# Designing a minibinder for mRNA interferase, change by change

Our target was an mRNA interferase from Pseudomonadota.

Target sequence: MRRGEIWIGNLNPNRGSEIGKIRPVLILQADFLTDQGEPTIVVLPLSTQVRKSKEPLHVTIPARDRLRQACQVMPEQPRTLDRRRLADGPVTKLTLEEMSSVEKSFKAVTGLL

Starting binder sequence: MSEEEIARELEREFTRFVKEKGLEEDLKDRTDGIEVQLSFLIDMVEKGFSARAVERYLRKKFQ

Predicted complex (target, then binder):
Amino acid sequence: MRRGEIWIGNLNPNRGSEIGKIRPVLILQADFLTDQGEPTIVVLPLSTQVRKSKEPLHVTIPARDRLRQACQVMPEQPRTLDRRRLADGPVTKLTLEEMSSVEKSFKAVTGLL
Amino acid sequence: MSEEEIARELEREFTRFVKEKGLEEDLKDRTDGIEVQLSFLIDMVEKGFSARAVERYLRKKFQ
Repeated sequence: MRRGEIWIGNLNPNRGSEIGKIRPVLILQADFLTDQGEPTIVVLPLSTQVRKSKEPLHVTIPARDRLRQACQVMPEQPRTLDRRRLADGPVTKLTLEEMSSVEKSFKAVTGLL
Repeated sequence: MSEEEIARELEREFTRFVKEKGLEEDLKDRTDGIEVQLSFLIDMVEKGFSARAVERYLRKKFQ
């Protein structure tokens, strides 16, 4: 499990307007924390609904490898998951350009631009 | 550029951004409208505007 990989995450249960379901998630957590045995993983969920009007906030990842359809990373929906909620990965890995776009959007969401 | 000049330029850029991307209906929805503002911030920073200037413009516009 490495930063930039897409895995399948169980986001249930969710509260209020939180994103739920079992869905693709991007591993955003620093590899150092993961390697030290941090029991939780910081992730960004993906939507299977690709809407061009949501760019550049949402980042489109084309179908490739085991990702069977295009998806969009939702940087405004960060979650921290127990490692046991992550399975079936790596499905694919973001390119450096894709990851750079996600990082820029996440900085906007978190006020770090 | 003065703060007023920057604000006028950002108003022109925002109007263009909404029209060119067809975001008029998105602006009517509470959540989609907030996301349009974040998308505009990202786009303007990529074009060299300061994030603080864009945020100030958006706060005033959508207060």

All structures and binding effects here were computed, and it would take experiments to confirm them.

## 1. Position 21

We began with K to R at position 21, in the binder's first helix, where the lysine only grazed the target's K52 and E55.

This mutant ranked about level with the starting design, which remained our baseline, the design to beat. The arginine just brushed target E55, so one marginal positive side chain had apparently replaced another.

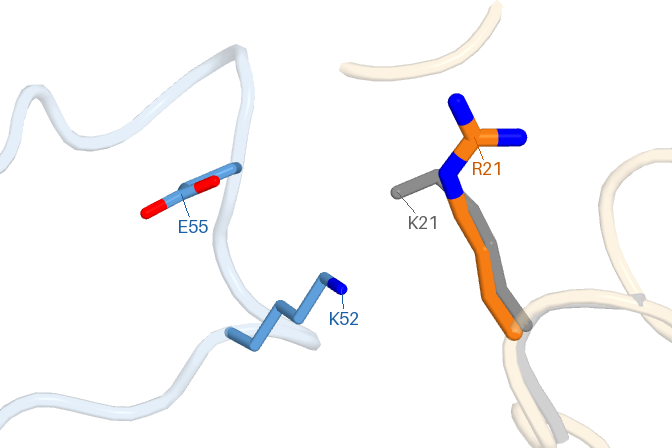
K to R at position 21, with the old side chain in gray, the new one in orange, and target K52 and E55 in blue. In every panel, a dashed line is a polar contact in that particular model; a bond that most other predictions lack is treated as absent in the text.

## 2. Position 32

In the binder's third helix, D32 formed a salt bridge with target K54. What happened with D to E at position 32?

Predicted binding hardly moved, and the baseline stayed. The longer glutamate bridged to both R51 and K54 on the target, but with the negative charge already there, extra reach seemed to add little.

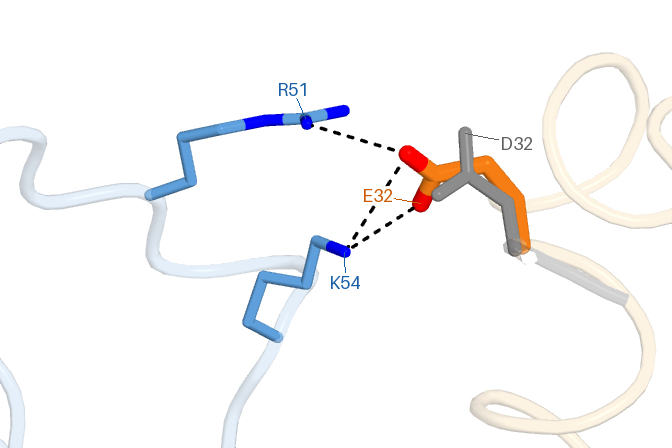
D to E at position 32, with target R51 and K54.

## 3. Positions 32 and 35

Next came a pair, D to H at position 32 and E to S at position 35. Both acids had formed salt bridges with target K54, and the glutamate also lay against target L57, near the like-charged E76.

The pair ranked lower and was dropped. No reliable bound arrangement emerged, so losing the bridges was only a plausible explanation, and neither change could be singled out.

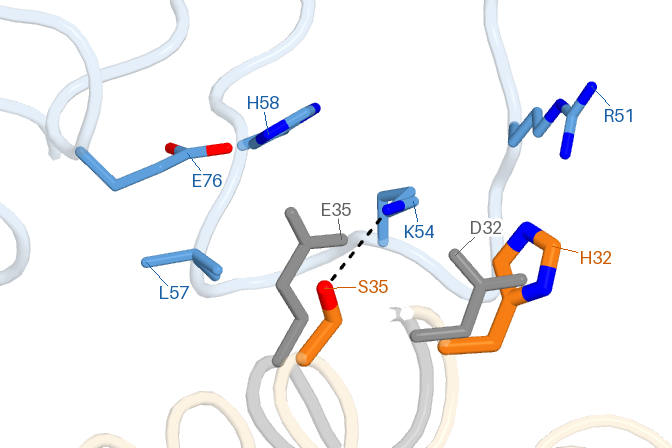
D to H at position 32 and E to S at position 35, with target R51, K54, L57, H58 and E76.

## 4. Position 38

Further along that helix, L to Q at position 38 replaced a leucine resting on target L57.

This mutant was predicted to bind worse, and its placement on the target was uncertain. Polar glutamine was probably a poor substitute against a hydrophobic neighbour. The leucine stayed.

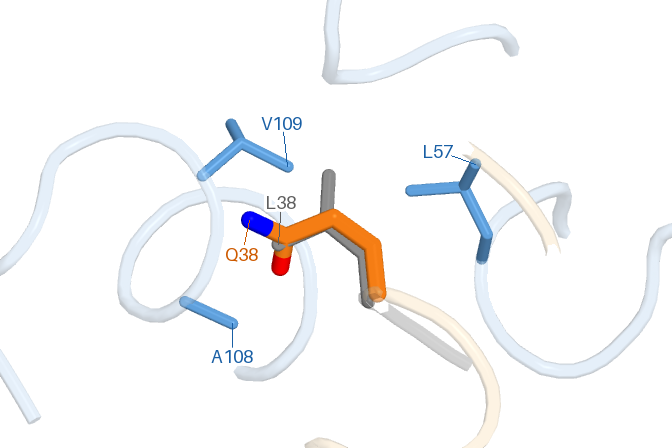
L to Q at position 38, with target L57, A108 and V109.

## 5. Position 43

Still in the third helix, we had D to I at position 43. The aspartate had scarcely reached target P56.

The mutant ranked higher and became the baseline. Isoleucine settled against that proline, whose nonpolar ring likely suited a hydrocarbon better than a charge. Elsewhere, binder D26 gained a salt bridge with target R51.

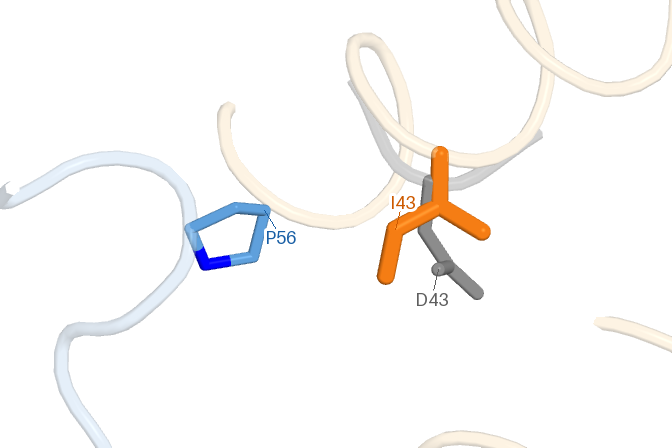
D to I at position 43, with target P56.

## 6. Position 35

Then came E to H at position 35. The glutamate had touched target K54 and L57, forming a salt bridge with the lysine while sitting close to the target's negative E76.

Predicted binding was far better, and we had a new baseline. Histidine hydrogen-bonded to target K54 and lay against L57 and E76, while binder D26 gained a hydrogen bond to target S53. The likely lesson was that a largely neutral ring relieved the repulsion while keeping a polar link to the lysine.

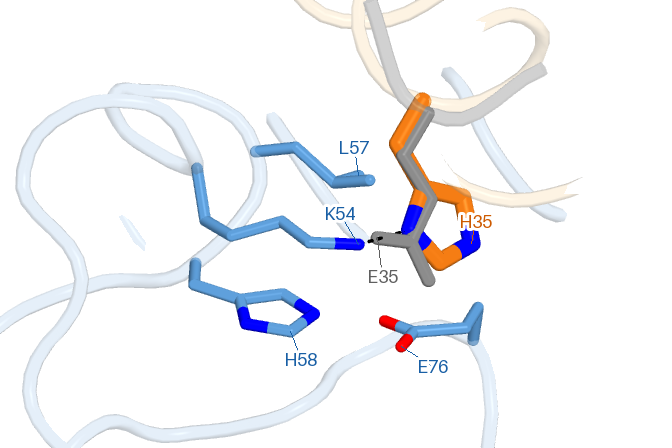
E to H at position 35, with target K54, L57, H58 and E76.

## 7. Position 46

E to D at position 46 shortened a third-helix acid that formed a salt bridge with target K104.

The ranking was essentially unchanged, so the glutamate stayed. Aspartate kept the bridge and rested against the lysine, and binder L38 picked up target A108. Either acid seemed able to do the job.

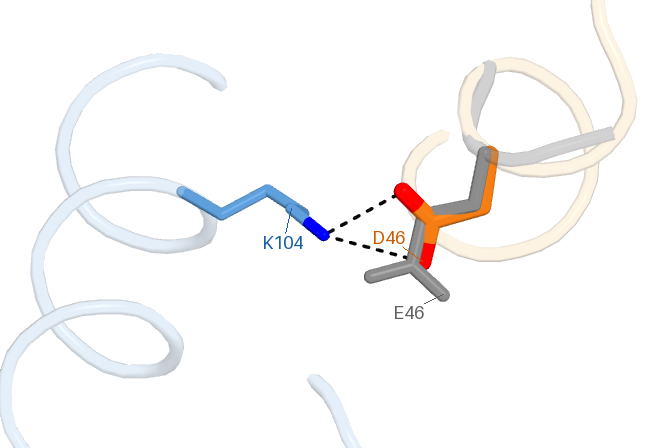
E to D at position 46, with target K104.

## 8. Positions 35 and 39

This mutant combined H to A at position 35 with S to A at position 39. The histidine had engaged target K54, L57 and E76. The serine, a helical turn away, had touched target P56 and hydrogen-bonded to the backbone of L57.

It ranked far below the baseline, with no dependable bound structure to inspect. Alanine's methyl group could supply neither hydrogen bond, which probably mattered, though we could not divide the cost between the changes.

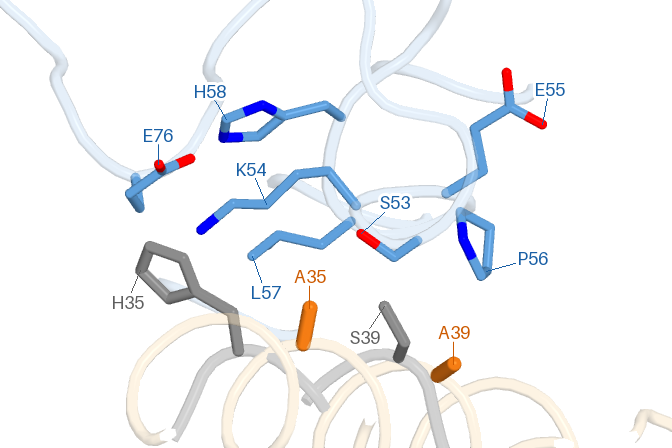
H to A at position 35 and S to A at position 39, with target S53 through H58 and E76.

## 9. Positions 35 and 41

Here H to F at position 35 came with L to K at position 41, also in the third helix. The histidine had its hydrogen bond to target K54 and contacts with L57 and E76, and the leucine leaned on target L113.

The mutant was predicted to bind far worse. Phenylalanine still met target L57 and E76, and lysine still met L113, but the hydrogen bond vanished. Binder D26 and D32 also lost their bridges to target R51, and D26 its bond to target S53. The missing polar link, the new charge beside a leucine, or both could have been responsible.

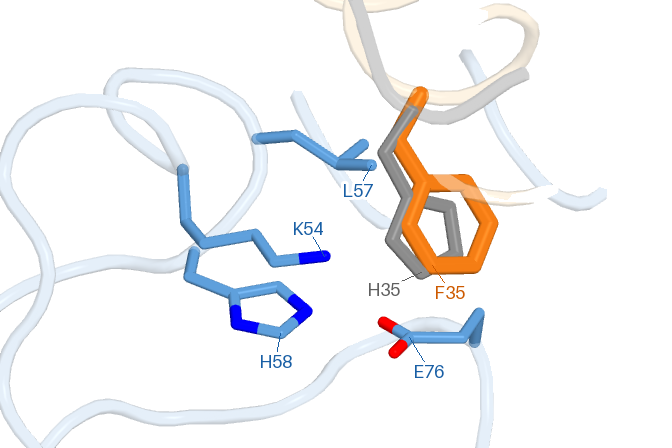
H to F at position 35, with target K54, L57, H58 and E76.

## 10. Position 41

What about L to H at position 41 alone, replacing the leucine that lay against target L113?

That ranked lower, and the baseline held. Histidine touched the same residue, so the contacts offered no clear explanation. Perhaps the spot preferred a fully hydrophobic side chain.

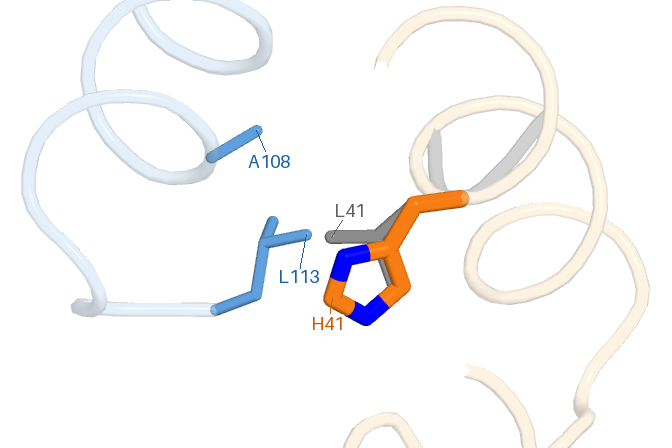
L to H at position 41, with target A108 and L113.

## 11. Position 39

With S to V at position 39, we returned to the serine that touched target P56 and hydrogen-bonded to the L57 backbone.

Worse binding was predicted. Valine sat against target K54 and E55 instead. Binder H35 and L38 gained some packing, but binder K21 lost a hydrogen bond to the target's E55 backbone, and binder A51 lost touch with target L113. The site probably needed serine's small size and hydroxyl group.

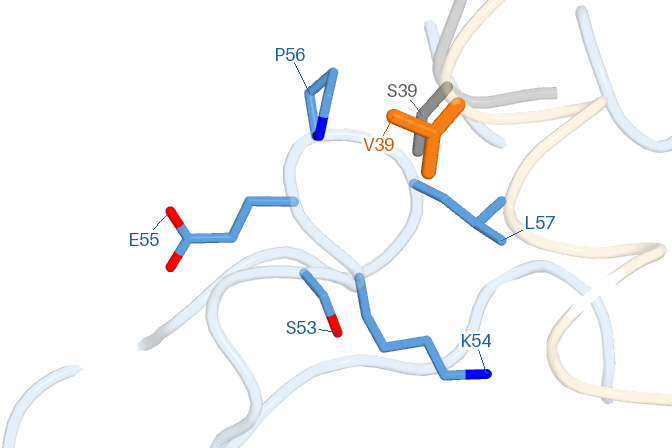
S to V at position 39, with target S53 through L57.

## 12. Positions 26 and 39

D to K at position 26, in the second helix, was paired with S to A at position 39. The aspartate had bridged to target R51 and hydrogen-bonded to S53, while the serine held target P56 and the L57 backbone.

Together they ranked far lower. The lysine put a positive charge near target R51, which also lost its bridge to binder D32, and alanine only skimmed target E55 and P56. Repulsion and lost hydrogen bonds may both have contributed.

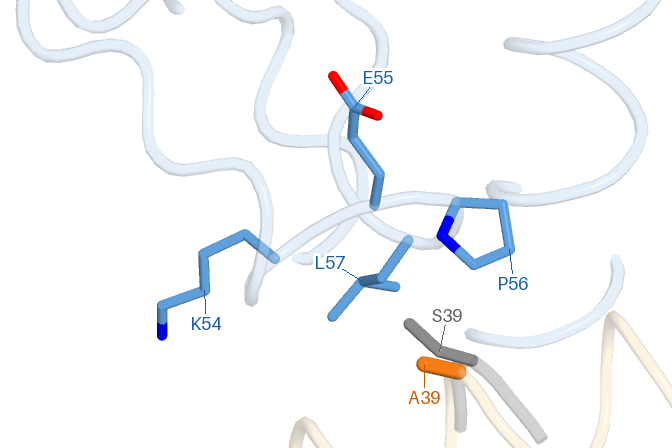
S to A at position 39, with target K54, E55, P56 and L57.

## 13. Position 32

By now, binder D32 formed salt bridges with both R51 and K54 of the target. The change was D to T at position 32.

This one was predicted to bind worse, so the aspartate remained. Threonine touched target K54 but made neither bridge, and binder K21 lost its bond to the target backbone. Contacts gained by binder H35, L38 and S39 apparently could not make up for the missing charge.

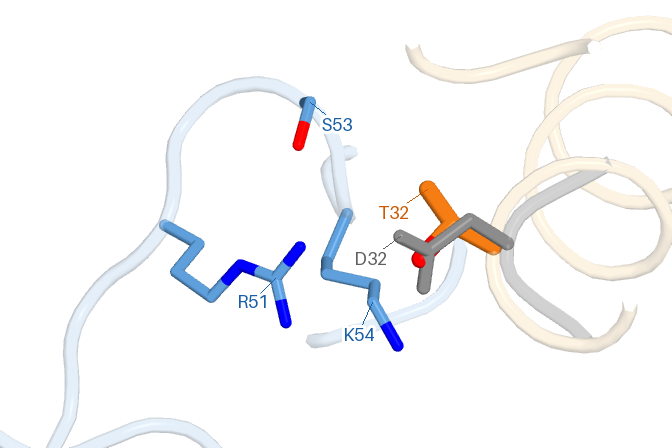
D to T at position 32, with target R51, S53 and K54.

## 14. Positions 31 and 45

Two third-helix changes arrived together, T to E at position 31 and V to N at position 45. The threonine had no lasting contact with the target, and the valine rested on target L113.

The mutant ranked higher, and both changes entered the baseline. Asparagine kept the L113 contact while touching and hydrogen-bonding to target K104, and binder H35 gained packing against target K54. The glutamate found no regular partner. That made asparagine the likelier contributor, although neither change was tested alone.

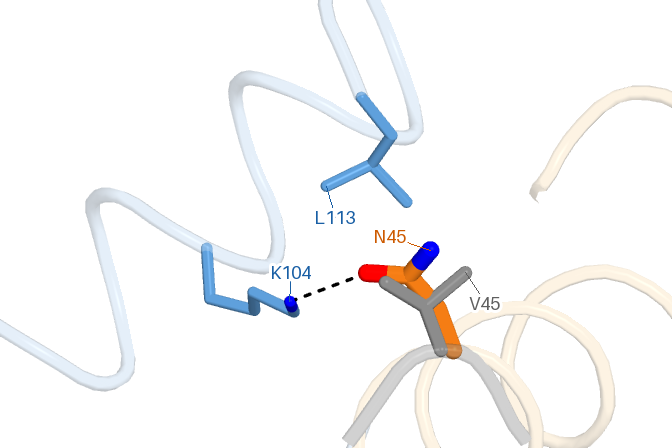
V to N at position 45, with target K104 and L113.

## 15. Positions 23 and 26

Back in the second helix, we had L to N at position 23 and D to Q at position 26. The leucine had lain against target S53, and the aspartate had bonded to both S53 and R51.

The result was a lower ranking. Asparagine made no persistent contact, and glutamine touched target S53 without the hydrogen bond or the salt bridge. Lost packing, lost charge or both could explain it.

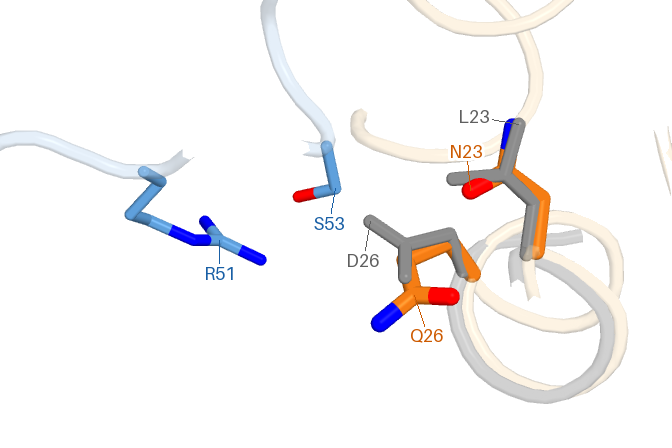
L to N at position 23 and D to Q at position 26, with target R51 and S53.

## 16. Positions 6 and 46

I to T at position 6 altered a first-helix residue with no consistent target contact. Alongside it, E to D at position 46 altered the acid that lay against target K104 and bridged to it.

Predicted binding was about the same, and neither change was kept. Threonine likewise found no partner, while aspartate preserved the salt bridge, again suggesting that the acid's length mattered little.

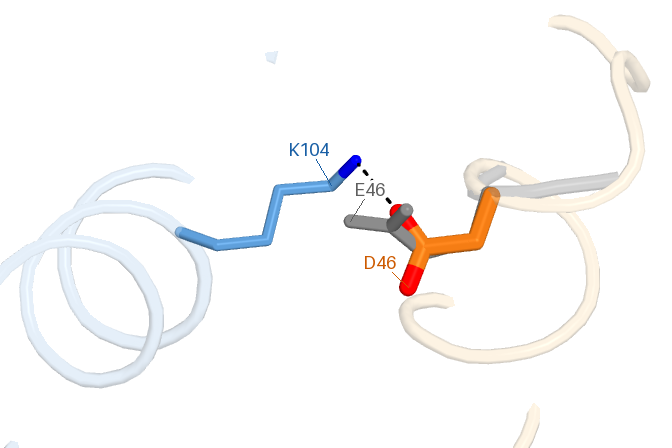
E to D at position 46, with target K104.

## 17. Position 23

L to F at position 23 put an aromatic ring where leucine had met target S53.

The mutant ranked far lower. Phenylalanine still touched that serine, so the contacts did not account for the drop. The larger, stiffer side chain may have fitted poorly there.

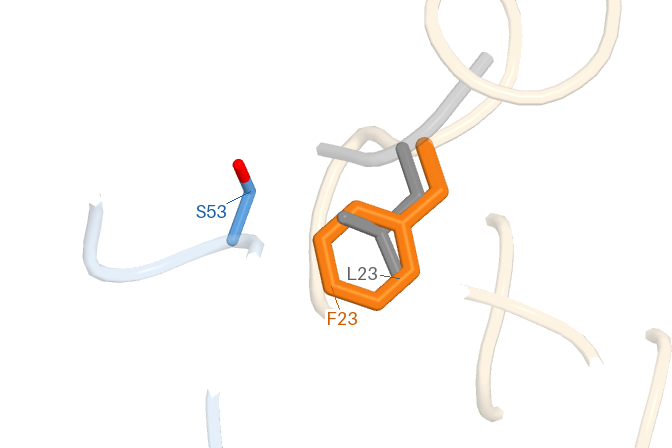
L to F at position 23, with target S53.

## 18. Position 35

H to R at position 35 replaced the histidine that hydrogen-bonded to target K54 and nestled against K54, L57 and E76.

It was predicted to bind worse. Arginine kept touching target L57 and gained a salt bridge with E76, but brought its positive charge close to K54. Binder D26 and D32 lost their bridges to target R51, and binder N45 its packing on target K104. With oppositely charged neighbours, this position apparently penalized a charge of either sign.

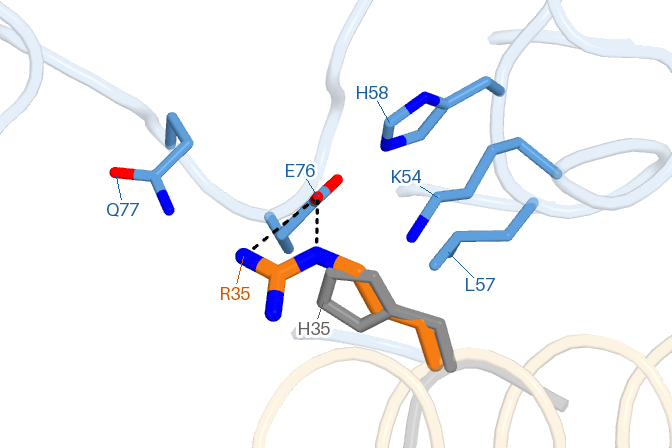
H to R at position 35, with target K54, L57, H58, E76 and Q77.

## What the predictions favored

The best design was mutant 14, predicted to bind far better than the start, with a confidently modelled interface. It carried T to E at position 31, E to H at position 35, D to I at position 43 and V to N at position 45.

Final binder sequence: MSEEEIARELEREFTRFVKEKGLEEDLKDREDGIHVQLSFLIIMNEKGFSARAVERYLRKKFQ

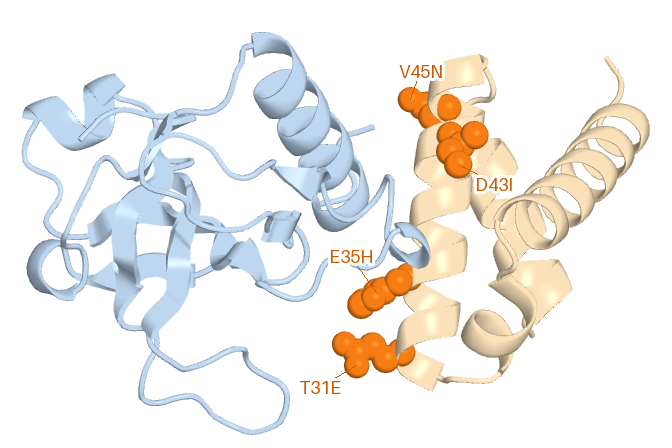
The final complex, with the target in pale blue, the binder in pale orange, and side chains that differ from the start as orange spheres.

So what did this target want? The binder's third helix carried most of the interface. The predictions favored histidine at position 35, between target K54 and E76, and serine at 39, bonding to the target backbone. They favored hydrophobic side chains at 38, 41 and 43, although binder L41 was not among the final contacts. Binder I42 lay against target P56, L57, S105 and A108, but was never varied.

Around that core, the predictions favored acids at binder positions 32 and 26, facing target R51 and, for 32, K54, though 26 was only changed in pairs. Leucine suited position 23. Near target K104, either acid served at 46, and asparagine probably helped at 45.

The things to avoid, by these predictions, were a charge at position 35, polar replacements at 38 or 41, an aromatic ring at 23, and losing either the hydroxyl at 39 or the acids facing target R51.